# Designing a minibinder for human C11orf68

The target is the human UPF0696 protein C11orf68. Its binding site combines a helical stretch rich in alanine and methionine with a second helix and nearby loops bearing aromatic and polar residues.

Target sequence: EDGFTAEHLAAEAMAADMDPWLVFDARTTPATELDAWLAKYPPSQVTRYGDPGSPNSEPVGWIAVYGQGYSPNSGDVQGLQAAWEALQTSGRPITPGTLRQLAITHHVLSGKWLMHLAPGFKLDHAWAGIARAVVEGQLQVAKVSPRAKEGGRQVICVYTDDFTDRLGVLEADSAIRAAGIKCLLTYKPDVYTYLGIYRANRWHLCPTLYESRFQLGGSARGSRVLDRANNVELT

The starting design is a helical minibinder of 85 residues: SPDEIKSRIEELLRQAEDKLKEAQEEFDEGVDPRKARELLMEVFKLLWEALRLAEKLGNRELLERAWELIRRAWQLLLKLRELLK

Backbone model:
Amino acid sequence: EDGFTAEHLAAEAMAADMDPWLVFDARTTPATELDAWLAKYPPSQVTRYGDPGSPNSEPVGWIAVYGQGYSPNSGDVQGLQAAWEALQTSGRPITPGTLRQLAITHHVLSGKWLMHLAPGFKLDHAWAGIARAVVEGQLQVAKVSPRAKEGGRQVICVYTDDFTDRLGVLEADSAIRAAGIKCLLTYKPDVYTYLGIYRANRWHLCPTLYESRFQLGGSARGSRVLDRANNVELT
Amino acid sequence: SPDEIKSRIEELLRQAEDKLKEAQEEFDEGVDPRKARELLMEVFKLLWEALRLAEKLGNRELLERAWELIRRAWQLLLKLRELLK
Repeated sequence: EDGFTAEHLAAEAMAADMDPWLVFDARTTPATELDAWLAKYPPSQVTRYGDPGSPNSEPVGWIAVYGQGYSPNSGDVQGLQAAWEALQTSGRPITPGTLRQLAITHHVLSGKWLMHLAPGFKLDHAWAGIARAVVEGQLQVAKVSPRAKEGGRQVICVYTDDFTDRLGVLEADSAIRAAGIKCLLTYKPDVYTYLGIYRANRWHLCPTLYESRFQLGGSARGSRVLDRANNVELT
Repeated sequence: SPDEIKSRIEELLRQAEDKLKEAQEEFDEGVDPRKARELLMEVFKLLWEALRLAEKLGNRELLERAWELIRRAWQLLLKLRELLK
């Protein structure tokens, strides 16, 4: 089978978390070194498993940039998993409100804007813009997948620290657009990722909370954002 | 035929369960967590194919068996991720 499903890609992404990451950490590295680092590790050339001729000789799971304000806090993921297992056997209904409450209770509140781009200049340029926005403080943390051997689109993830803070999520969308990004963005809370809930799930949940579409002119944000859970335009 | 599709799904589920047990054993020993991860990735490949065929066939029992194995595989993958991160 030559297609990709969201579930297969999600399992591969989780596996990638376990390999080494290439990180530019603004908390410990001067901003003046960013351009050299970007030139050394363009995401279209960094390979997932260290192919000959690539800048990396070992596997790379993700390429990441941490902003000066980045404070890692994935929350109580273990407790979240346990509560989720108990909920599934309880007979109680599983709804988007259920997932939101689990996330709040266990402090797993982060989420991410996602964009998918083919390998090449466009991807590398987009990543460089996002990386600069992170180092300059407009965004907090981002990562991009390395190049897969079989090709295909790569993903840039731009994180926010609280998916329930709608204003903060929309500010991140605006910062992404200010970095020159015009492609479709989708927003997914990390709670769905940790629980393995993707598009084809048995509860018919929608893991994409928001969609952002670039909008030329007219909007102060530069985009039109749709709330997928409530089917309401926010902009 | 429907019977041939059902037999293929059952074979995929059996293979996936066997590999999942092997991945669990590798995880429990703790010697080679990368091997456990590789086994899990093969489990997911088998299970997504089994699920796809079970949806095509419309067989509720097989769908539920596939989803239960997917749930178990995902739990192990997350435990492995927490160990290695």

All structures are computer models, and every effect on binding is predicted from them rather than measured. Each candidate makes replacements in the reference, the best binder so far, and is compared with it. Residues belong to the binder unless marked as the target's.

## The arginines of helix 3

Problem. R71 forms a salt bridge with target E85. R81 forms another with target D17 and lies against target M14 and M18. What is the expected effect of R71N/R81Y on binding?

Solution. It is expected to diminish binding, so the starting design stays. N71 hydrogen-bonds to target E85 and Y81 keeps the same neighbours, but both salt bridges disappear, as does one between R34 and target D19. Lost charge pairing is a plausible cause, though neither replacement is isolated.

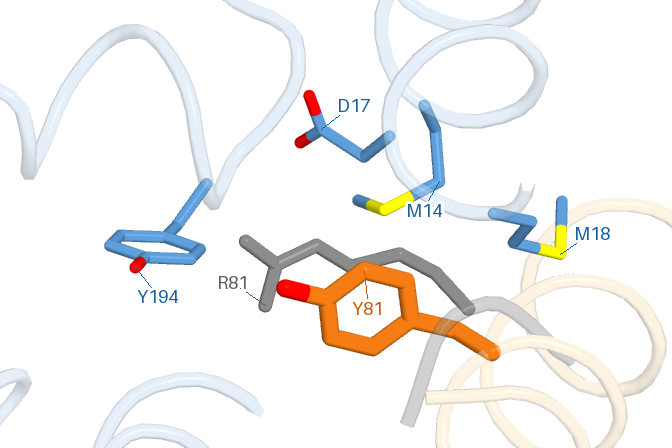
R81Y, with the old side chain in gray, the new one in orange, and target M14, D17, M18 and Y194 in blue. Dashes in these pictures mark polar contacts in a single prediction; the discussion ignores those that don't recur across predictions.

## Helix 1, behind the interface

Problem. D3, Q15 and D28 sit on helix 1 and make no steady contact with the target. Is D3E/Q15K/D28K a predicted upgrade or downgrade for binding?

Solution. A predicted upgrade, and it becomes the reference. The new side chains make no steady contact either, so the contacts do not explain the gain.

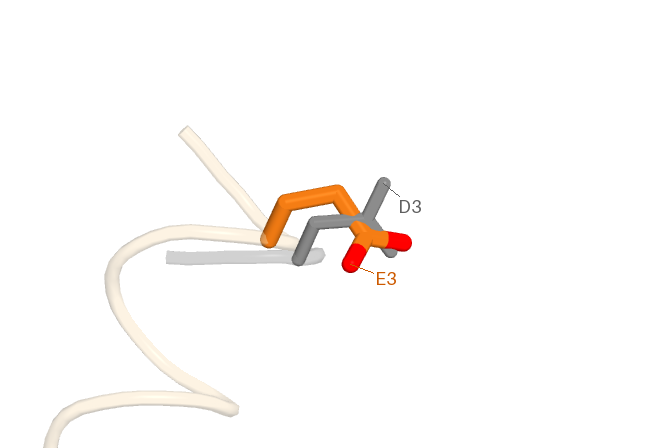
D3E, with no target residue near enough to draw.

Problem. K21, E25 and E26, also on helix 1, have no lasting target partners. Is K21E/E25K/E26K an upgrade over the reference?

Solution. No, it is modelled as a sideways move and is not kept. All three positions remain out of steady contact, which may be why reversing their charges matters little.

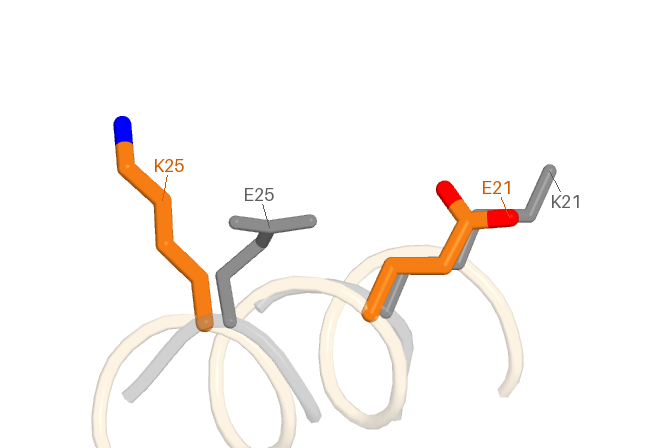
K21E and E25K, with no target residue within drawing range.

## Where helices 2 and 3 meet the target

Problem. L80 on helix 3 rests against target M18, while R14 on helix 1 has no steady partner. Would R14E/L80M be a gain or a loss for binding?

Solution. Neither, by prediction, and the reference stands. E14 stays off the interface and M80 still meets target M18. One hydrophobic side chain apparently serves about as well as the other.

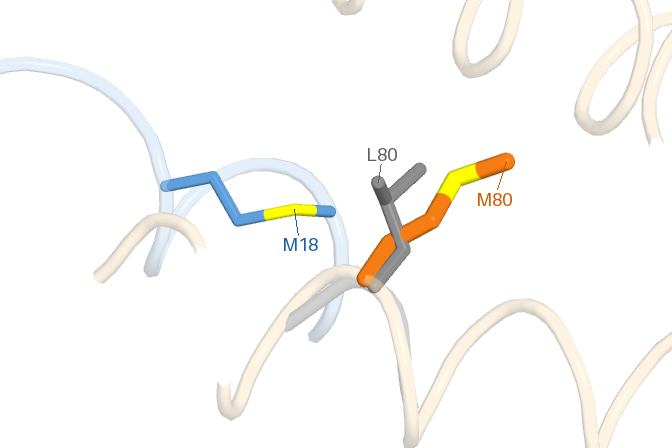
L80M beside target M18.

Problem. Q75 on helix 3 leans on target E85, and its backbone hydrogen-bonds to target Q81. Would Q75H strengthen the binder's modelled grip?

Solution. No, predicted binding stays roughly where it was, and Q75 remains. H75 preserves both interactions and adds packing against target Q81, which seems to be worth little. A backbone hydrogen bond need not depend on the side chain.

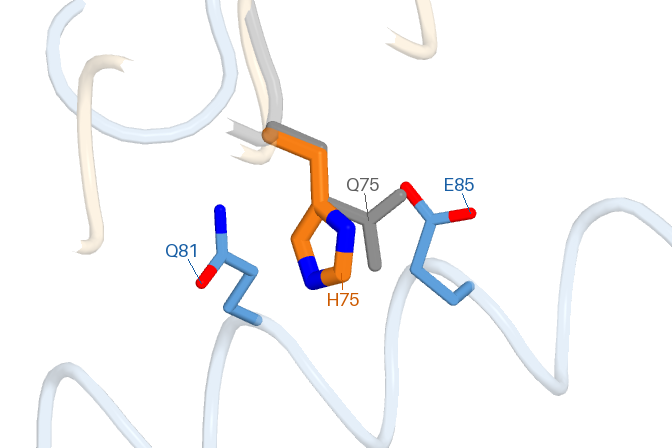
Q75H with target Q81 and E85.

Problem. R37 on helix 2 touches target A15 and M18, hydrogen-bonds to the backbone of that alanine, and forms a salt bridge with target D19, although the like-charged target R48 is close. L77 on helix 3 covers target M14 and M18. Does R37K/L77N show enhanced predicted affinity over the reference?

Solution. No, predicted affinity is greatly diminished, and the candidate is dropped. The binder cannot be placed reliably, so its new contacts are unknown. Lysine retains the charge but lacks arginine's broad hydrogen-bonding group, while asparagine puts a polar amide where leucine meets two methionines. Either or both could be responsible.

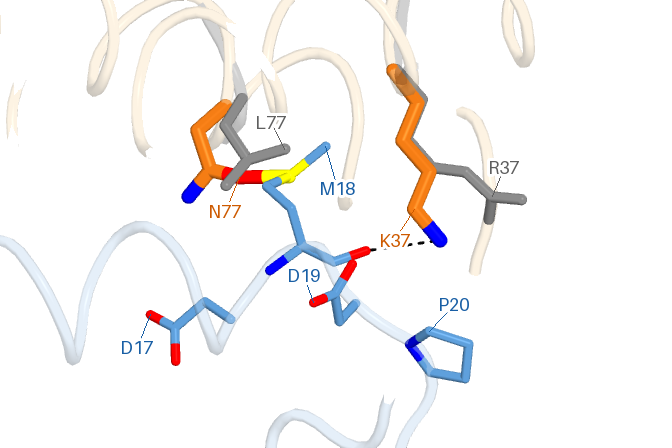
R37K/L77N, with the old binder laid onto the new pose, near target D17, M18, D19 and P20.

## Helix 3 and the surface around target Q81

Problem. R14 and E25 lie off the interface, Q75 contacts target Q81 and E85, and K79 on helix 3 only grazes target Q81. What effect on binding is expected from R14E/E25K/Q75H/K79R?

Solution. Essentially none is expected, so the reference is unchanged. H75 rests on target Q81 without the backbone hydrogen bond, R79 only brushes that glutamine, and E14 and K25 find no steady partner. The replacements appear to add little useful contact.

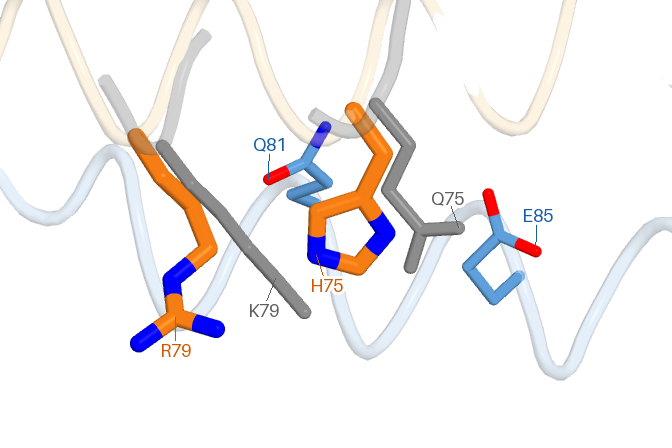
Q75H and K79R with target Q81 and E85.

Problem. R71 pairs with target E85, Q75 contacts target Q81 and E85, and L78 sits against target V77, Q81 and Y194. For binding, is R71Q/Q75M/L78V an upgrade or a downgrade?

Solution. A computed upgrade, and all three replacements enter the reference. Q71 gives up the salt bridge, hydrogen-bonds to the backbone of target L195 and meets target W203. M75 keeps its backbone bond and lies against target Q81, W84 and L195. The smaller V78 loses target V77, while W74 gains a hydrogen bond to the backbone of target T193. Helix 3 may sit better on this surface, but this candidate cannot divide the credit.

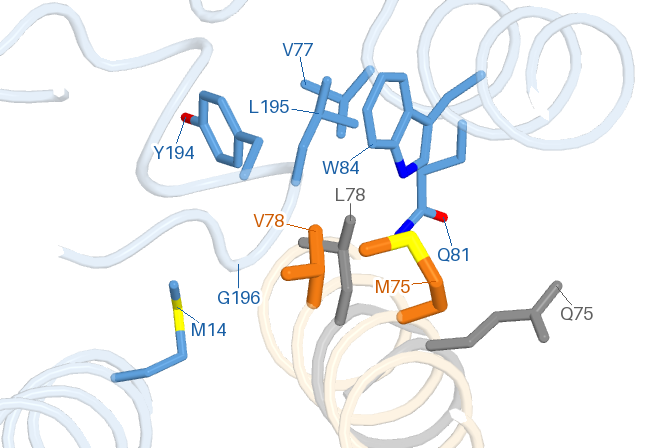
Q75M and L78V among target M14, V77, Q81, W84, Y194, L195 and G196.

Problem. E64 on helix 3 forms a salt bridge with target R202, and M75 touches target Q81, W84 and L195. Is E64D/M75Q an upgrade over the reference?

Solution. Yes, it is a predicted upgrade and is carried forward. The shorter D64 keeps the salt bridge. Q75 trades methionine's packing for a second hydrogen bond to target Q81. A better polar fit at either position could account for the gain.

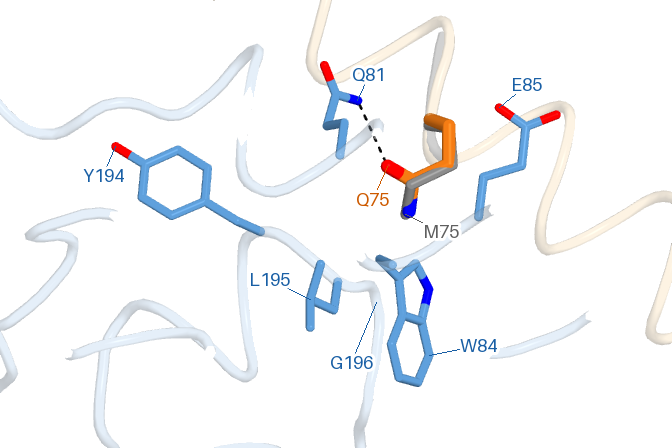
M75Q with target Q81, W84, E85, Y194, L195 and G196.

Problem. Q75 now hydrogen-bonds to target Q81 through both backbone and side chain, and L84, at the end of helix 3, rests on target M18. Would Q75M/L84Y be a gain or a loss for binding?

Solution. Neither is predicted, and the reference holds. M75 again reaches target W84 and L195 but gives up the side-chain hydrogen bond, and Y84 hardly reaches target M18. D64 also loses its salt bridge. The gains and losses may cancel.

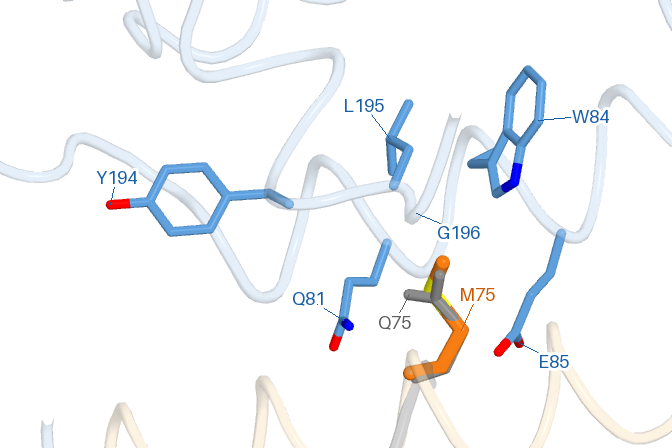
Q75M with target Q81, W84, E85, Y194, L195 and G196.

Problem. V78 nestles against target Q81 and Y194, and R14 has no steady contact. Would R14E/V78L strengthen the modelled grip?

Solution. No, it weakens the modelled grip, so both are discarded. L78 adds contacts with target M14 and V77, but W48 on helix 2 loses target H8 and A11. E14 remains off the interface and also appears in earlier neutral candidates, so suspicion falls on leucine, without proof. Its extra bulk may alter how the helices sit: more contacts at one position need not mean a better fit overall.

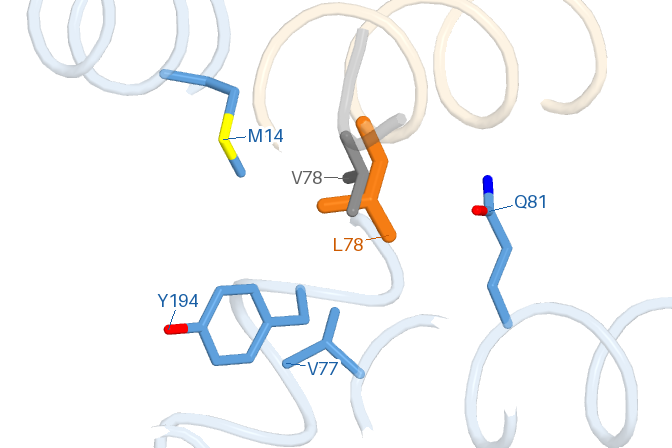
V78L with target M14, V77, Q81 and Y194.

Problem. K21 is off the interface, Q75 hydrogen-bonds to target Q81, and K79 now lies against that same glutamine. Does K21E/Q75M/K79R show enhanced predicted affinity?

Solution. No, predicted affinity is diminished, and nothing is kept. E21 has no steady partner, M75 exchanges the side-chain hydrogen bond for packing against target Q81 and L195, and R79 merely skims target Q78 and Q81. A poorer fit around target Q81 may contribute, as may the loss of the D64 salt bridge.

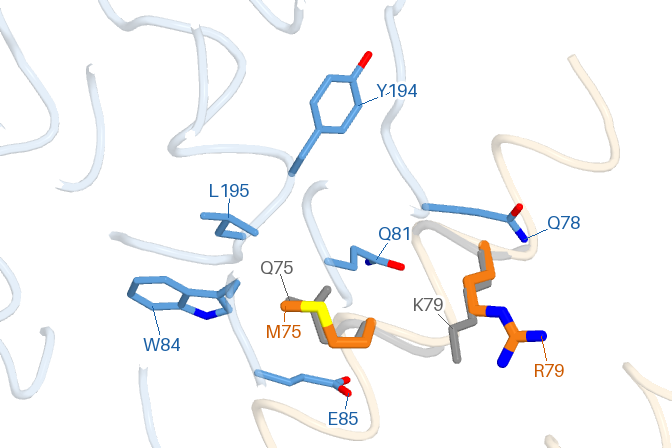
Q75M and K79R with target Q78, Q81, W84, E85, Y194 and L195.

Problem. With K79 resting against target Q81, what is the expected effect of K79R alone?

Solution. It is expected to diminish binding, so lysine stays. R79 scarcely meets target Q81, and W67 loses target A200 and N201. Lysine's slimmer end may fit better here. That would agree with the earlier neutral candidate containing K79R, whose reference has little lysine contact to lose.

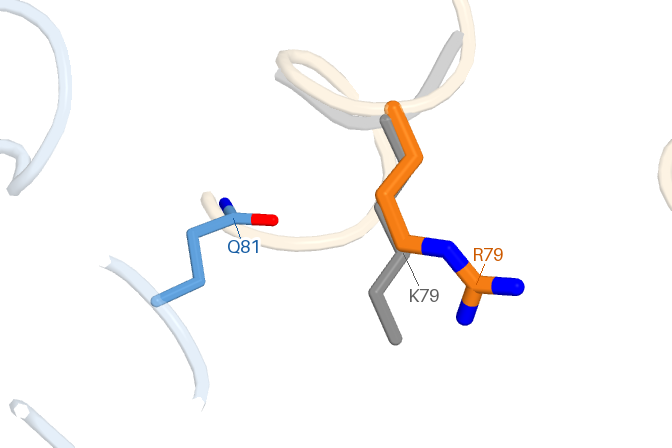
K79R beside target Q81.

## Helix 2 and the target's N-terminal region

Problem. On helix 2, M41 covers target A11 and A15, while E55 just brushes target F4. For binding, is M41R/E55I an upgrade or a downgrade?

Solution. A large predicted downgrade, and the reference is retained. The binder shifts: R41 pairs with target D19 and hydrogen-bonds to the backbone of target M18, while I55 meets target F4 and H8. F44 gains contacts, but R37 loses its hold on target A15 and M18. A charged arginine probably suits the alanine patch poorly and draws the binder toward the aspartate, though E55I may share the blame.

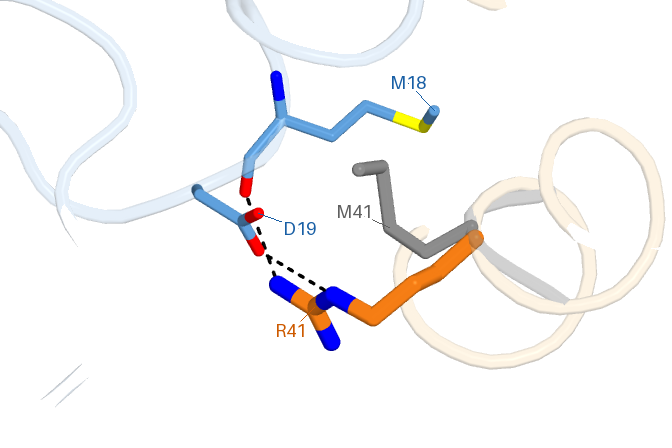
M41R, with the old binder laid onto the new pose, near target M18 and D19.

## The whole interface

The best design carries D3E/Q15K/D28K/E64D/R71Q/L78V. It is predicted to bind far better than the start, and its interface is modelled with confidence.

Final sequence: SPEEIKSRIEELLRKAEDKLKEAQEEFKEGVDPRKARELLMEVFKLLWEALRLAEKLGNRELLDRAWELIQRAWQLLVKLRELLK

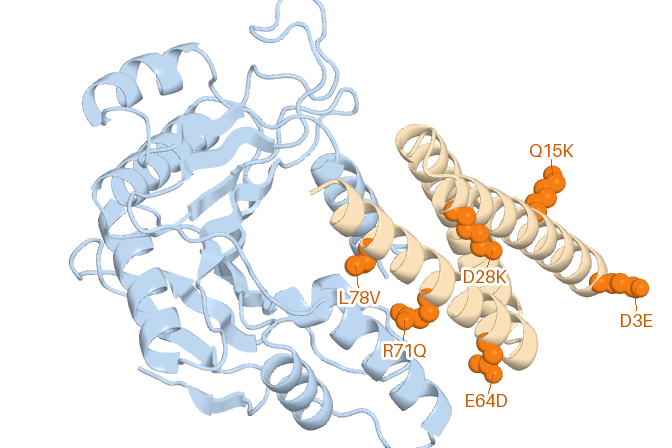
The final complex, with the target pale blue, the binder pale orange, and side chains that differ from the start as orange spheres.

The predictions favor a hydrophobic face over the target's alanines and methionines. M41 covers target A11 and A15, while L77, L80 and L84 gather around target M18, with methionine tolerated at position 80. Three tryptophans make broad contacts, although no candidate tests them: W48 spans target F4 to A11, W67 lies on target A200 to R202, and W74 bridges target M14 and the segment around target Y194.

Around this core, the favored design pairs R37 with target D19, R81 with target D17, and D64 with target R202. It uses glutamine at 71 for the backbone of target L195, glutamine at 75 and lysine at 79 for target Q81, and a compact valine at 78. Position 75 appears fairly tolerant, and the retained helix 1 replacements help as a group for reasons the contacts leave open.

In this setting, the predictions argue against arginine at 79 and probably leucine at 78. They also disfavor R71N/R81Y. The largest predicted losses accompany a polar or charged residue at 77 or 41, each tested alongside another replacement, so the safer course is to keep both positions hydrophobic and preserve R37.